The target is a B30.2/SPRY domain-containing protein from Sauria: MLSCTLALSAFTNSAVLCQLNVTLDPDTAHPELVLSEDRKSVREGDTHTRQHLPDNPERFDSDLCVLGCEGFTSGRHCWEVEVGGGESWAVGAARESVGRKGRISRSPEGGIWAVQCWWGGQFRALTDPEAPLPLPRIPSRIRVCLDCDRGQVTFIDAGDETSIFTFPPGPIPGERIRPWLWVGSGAQLILCP

The starting binder is a nanobody: EVQLVESGGGLVQAGGSLRLSCAASGRTSSILVMGWFRQAPGKERTFVARIAVKSGDTYYADSVKGRFTISRDNAKNTVYLQMNSLKPEDTAIYYCAALVDDERRGETTYWGQGTQVTVSS

Residues are numbered sequentially along each chain, without an antibody numbering scheme. The site on the target includes a tryptophan pair, W118 and W119, with W182 nearby, and a stretch of loops bearing H30, E32, H48, S62, R103 and R106. Every structure and binding outcome here is computed, not measured. Each variant is built on the incumbent, the best design so far, and compared with it.

## Positions 35, 103 and 109

What does G35→P/E103→V/T109→K do? In CDR1, G35 grazes the target's W119. In CDR3, the backbone of E103 hydrogen-bonds to target S62, and T109 packs against target W119.

Predicted affinity falls sharply, and the starting design stays. The model cannot place the variant reliably. A rigid proline or a charged lysine beside the tryptophan may be responsible, but the mutations cannot be separated.

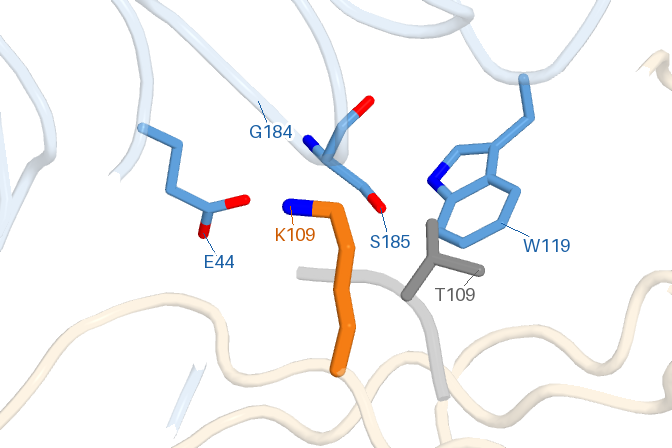
T109→K near target W119 and S185, with the old side chain gray, the new one orange and target residues blue. The close-ups each come from a single predicted structure, whose polar contacts are dashed; only those that persist from model to model count as bonds in the text.

## Positions 59 and 97

How does Y59→F/A97→S fare? Y59, in CDR2, packs against and hydrogen-bonds to target Q122, while A97, in CDR3, rests on target W119.

The prediction is essentially unchanged, so the incumbent remains. S97 still meets the tryptophan, but F59 makes no lasting contact, and the binder's E107 stops packing on target W182. The link to Q122 appears dispensable.

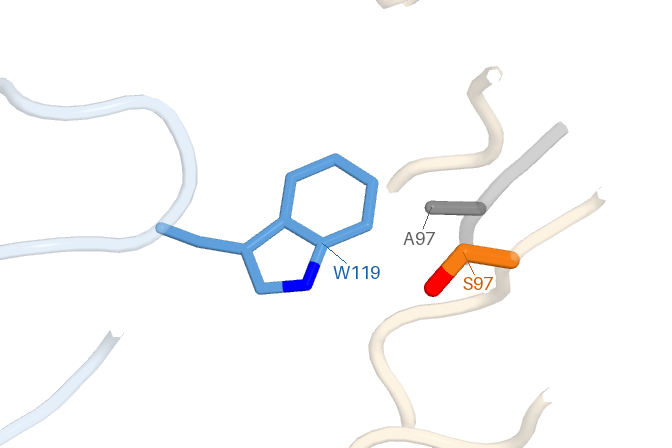
A97→S beside target W119.

## Positions 33 and 35

What comes of V33→R/G35→S, both in CDR1? V33 lies against target W119, which G35 only brushes.

The result is a large predicted loss, and the pair is dropped. No dependable binding geometry emerges. Arginine may be too long for the space valine fills, though the serine could also contribute.

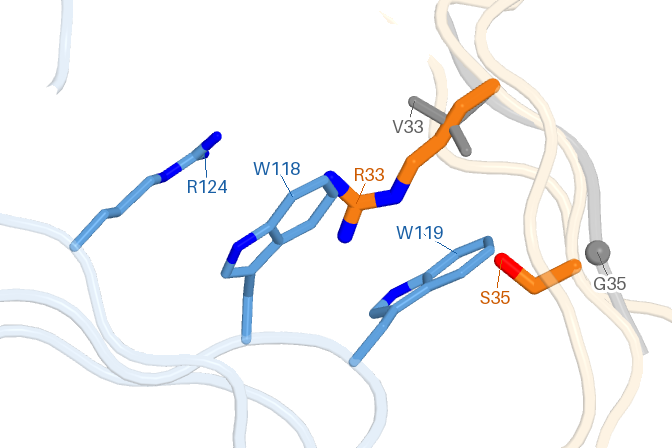
V33→R/G35→S laid onto the earlier design's pose, near target W118, W119 and R124.

## Positions 35, 98 and 102

Does G35→K/A98→K/D102→T make a difference? The old contacts are all slight: G35 and A98 with target W119, and D102 with target S62 and R103.

Predicted binding holds about level, and the incumbent stays. The variant docks differently, with K35 forming a salt bridge to target D46 and hydrogen bonds to H48 and S185. K98 finds no regular partner, and T102 skims target R103. Because the binder has moved, this does not show that lysine fits at 35 in the original pose.

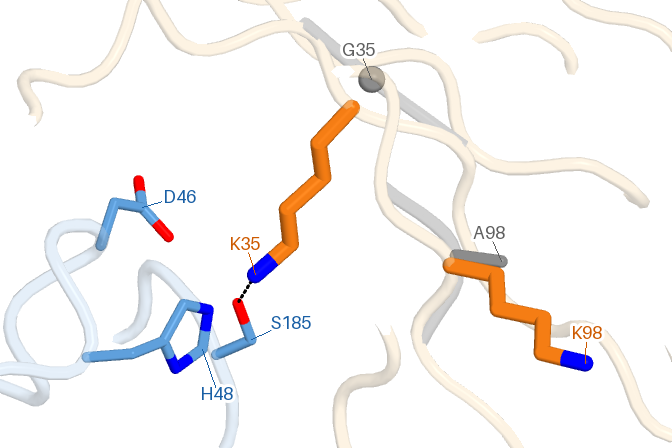
G35→K/A98→K near target D46, H48 and S185, with the old binder laid onto the new pose.

## Positions 34, 35, 59 and 105

What about M34→V/G35→L/Y59→F/R105→I? M34 and G35 lightly touch target W119, and Y59 binds target Q122. R105, in CDR3, salt-bridges to target E32, packs against it and H48, and shares a backbone hydrogen bond with S62.

This variant comes out far behind in the prediction and is discarded. Its placement is uncertain. Since F59 was tolerated earlier, suspicion falls on the lost arginine charge or the CDR1 mutations.

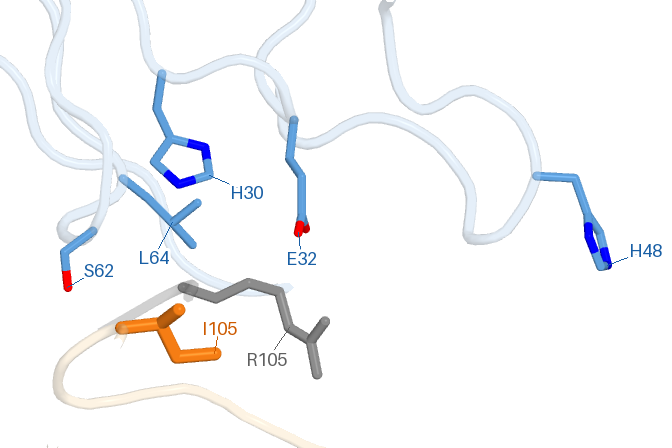
R105→I near target H30, E32, H48, S62 and L64.

## Positions 50, 99 and 105

Where does R50→E/L99→E/R105→G lead? The binder's R50, in CDR2, and L99, in CDR3, both pack against target W118 and W119, while R105 pairs with target E32.

It is predicted to diminish binding severely, leaving the incumbent in place. No trustworthy complex is modelled. Glutamates are probably poor partners for the electron-rich tryptophan rings, and glycine cannot keep the salt bridge.

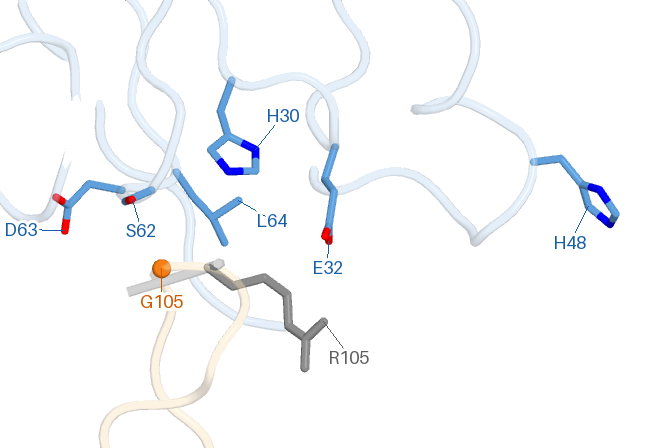
R105→G near target H30, E32, H48, S62 and L64.

## Positions 59, 102 and 107

What follows from Y59→V/D102→N/E107→L? Y59 contacts target Q122, and D102 grazes target S62 and R103. E107, in CDR3, salt-bridges to target R106 and packs against W182.

Predicted affinity drops steeply, and nothing is kept. The binder has no well-defined position. Removing acidic groups near the target's arginines is a plausible cause, especially at 107.

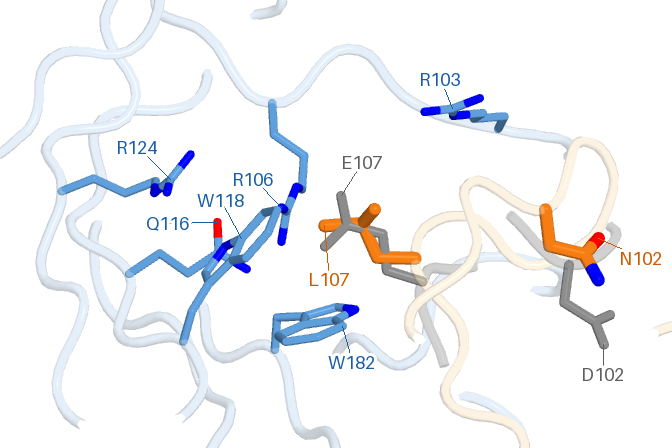
E107→L/D102→N near target R103, R106, W118 and W182.

## Positions 59 and 99

How does Y59→N/L99→I compare? Y59 engages target Q122, and L99 sits against target W118 and W119.

The prediction shows neither gain nor loss to speak of, so the starting design continues. I99 covers both tryptophans as leucine did, suggesting that a similar aliphatic group serves equally well. N59 loses regular contact with the target, again at no evident cost.

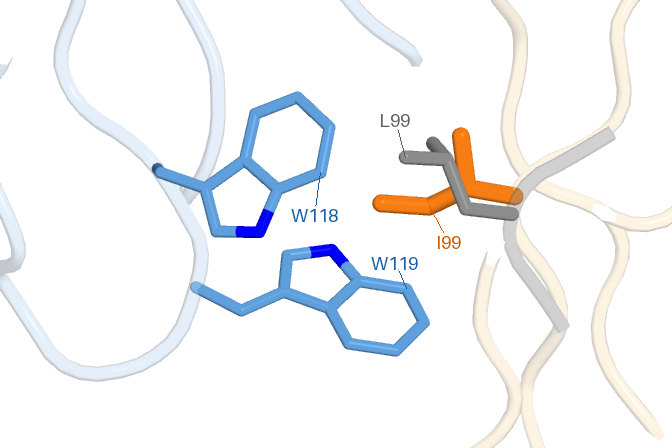
L99→I beside target W118 and W119.

## Positions 98, 99, 105 and 109

What happens with A98→I/L99→P/R105→G/T109→I, all in CDR3? A98 brushes target W119, L99 and T109 pack against it, and R105 bridges to target E32.

A heavy predicted loss rules the set out. The model settles on no reliable arrangement. Proline and glycine may reshape the loop. Every variant replacing R105 has fared poorly in the prediction, though always alongside other mutations.

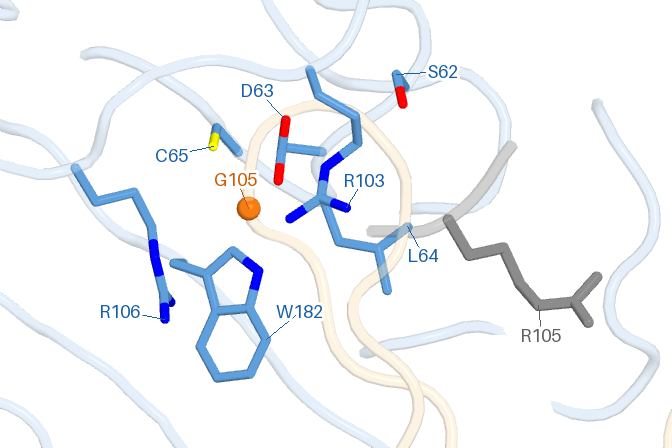
R105→G laid onto the earlier design's pose, near target S62, D63, L64, R103 and R106.

## Positions 33, 34, 97 and 99

What is the effect of V33→A/M34→Q/A97→G/L99→V? V33, A97 and L99 pack against target W119, L99 also reaches W118, and M34 only skims W119.

The set is predicted to boost binding and becomes the incumbent. A33 now contacts both tryptophans and V99 keeps W119, which Q34 and G97 touch lightly. The binder's E107 gains a hydrogen bond to target W118, while its F47 leaves W119. Smaller side chains may let the rings settle deeper, though no single mutation can take the credit.

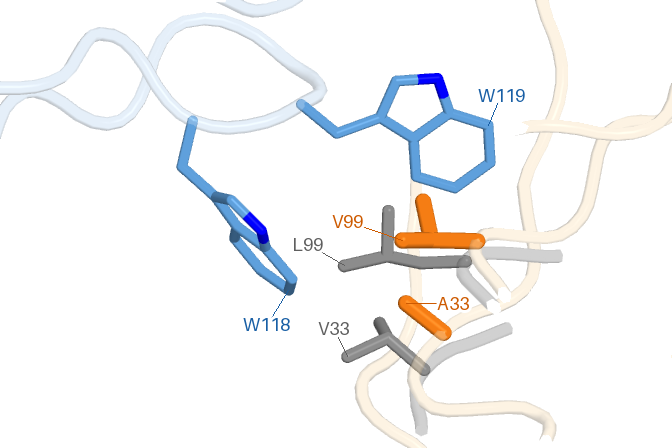
V33→A/L99→V beside target W118 and W119.

## Positions 98 and 108

What does A98→F/T108→R bring? Both CDR3 residues make only glancing contact, A98 with target W119 and T108 with target H48.

Predicted affinity rises, and both mutations are carried forward. R108 salt-bridges to target E32, hydrogen-bonds to H30 and the S62 backbone, and packs against L64. Nearby, the binder's R104 backbone trades target H30 and R50 for S62, and R105 stops packing on E32. F98 still only grazes target W119, so the arginine, long enough to reach the polar loops, is the likelier contributor.

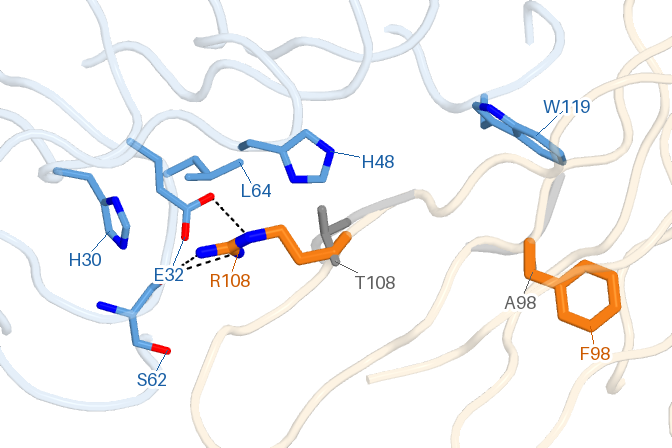
T108→R/A98→F with target H30, E32, H48, S62, L64 and W119.

## Positions 99, 101 and 108

How does V99→L/D101→M/R108→E perform? V99 packs against target W119, D101 salt-bridges to target R103, and R108 engages target H30, E32, S62 and L64.

It falls well behind in the prediction, and the incumbent stands. L99 reaches both tryptophans, but M101 merely packs on target R103, and E108 only brushes target H48. The binder's E107 gains a salt bridge to target R124 while losing its hydrogen bond to W118. Giving up the charge pairs at 101 and 108, and placing an acid near target E32, probably explains the loss.

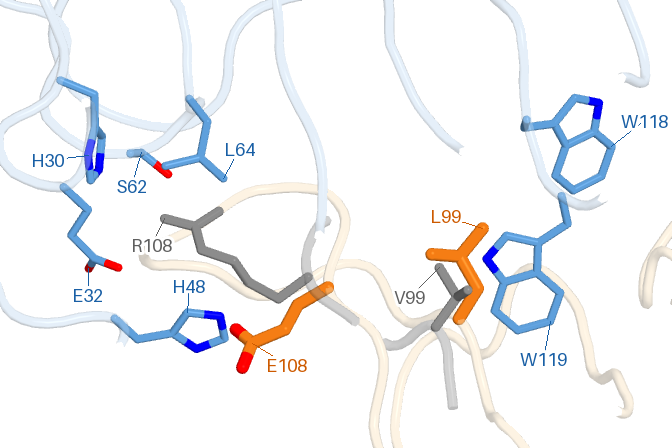
R108→E/V99→L with target H30, E32, H48, S62, W118 and W119.

## Positions 59 and 99 with arginine

What does Y59→R/V99→R change? In this incumbent Y59 just grazes target G120, and V99 rests on target W119.

The pair gives a predicted loss and is not retained. R59 packs against target G120 and Q122, and R99 hydrogen-bonds to target S88 and packs against W119 and W182. The binder's T109 loses target S185. The added contacts do not explain the decline; burying a charge among tryptophans may cost more than it returns.

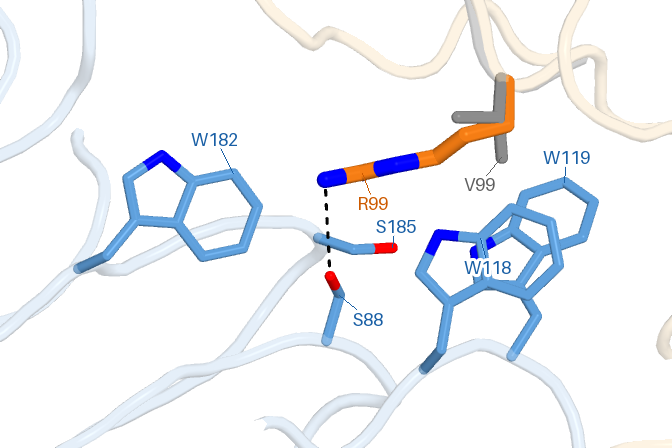
V99→R among target S88, W118, W119, W182 and S185.

## Positions 32 and 107

Where does L32→M/E107→L land? The binder's L32, in CDR1, skims target W118. E107 salt-bridges to target R106, hydrogen-bonds to W118 and packs against W182.

Predicted affinity falls, so the incumbent is kept. M32 has no consistent contact, and L107 only brushes its surroundings. Leucine cannot supply glutamate's polar bonds, a likely reason that also fits the earlier E107→L variant.

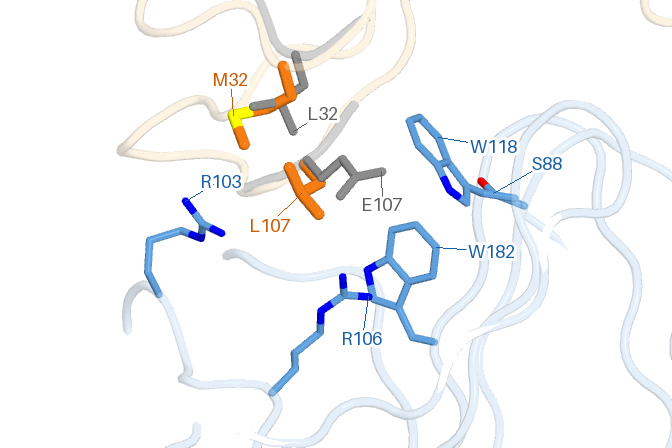
E107→L/L32→M near target R103, R106, W118 and W182.

## Positions 32, 52 and 100

What results from L32→V/A52→N/V100→Y? L32 lightly touches target W118, while A52 in CDR2 and V100 in CDR3 have no regular target contact.

The variant comes out ahead in the prediction and becomes the incumbent. V32 and N52 graze target W118, and Y100 stays clear of the target. Elsewhere, framework R45 gains a salt bridge to target E87, and E107 packs against target W118. The mutated residues' own contacts do not explain the gain, which may be indirect.

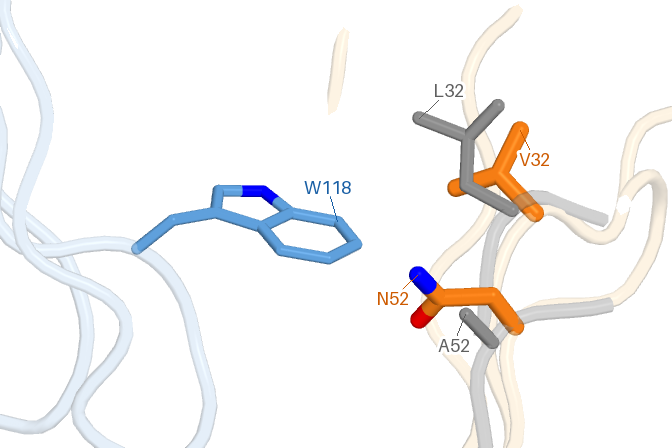
L32→V/A52→N beside target W118.

## What the target wants

The best design overall, far ahead of the start in predicted binding and with a confidently modelled interface, is this last incumbent: EVQLVESGGGLVQAGGSLRLSCAASGRTSSIVAQGWFRQAPGKERTFVARINVKSGDTYYADSVKGRFTISRDNAKNTVYLQMNSLKPEDTAIYYCGFVYDDERRGERTYWGQGTQVTVSS

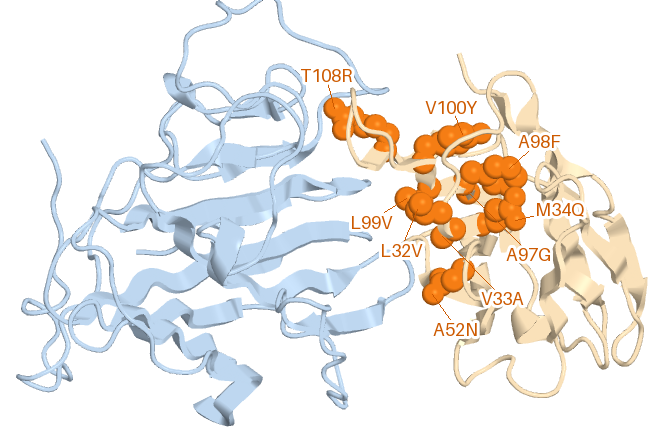
The final complex, with the target pale blue, the binder pale orange and side chains that differ from the start as orange spheres.

The predictions favor a roomy cradle for target W118 and W119. Compact, nonpolar A33 and V99 line it, together with the binder's R50, T109 and framework aromatics F37 and W111.

Around it they favor complementary charge: the binder's R105 and R108 for target E32, D101 for target R103, and R45 for target E87. Glutamate suits 107, where it hydrogen-bonds to target W118 and packs against W182. Position 59 seems to matter little.

The predictions argue against charged residues at 33 or 99, an acid at 108, and removing the charges at 101, 105 or 107. Glycine is the cautious choice at 35. These warnings all come from combined mutations, so each remains an inference.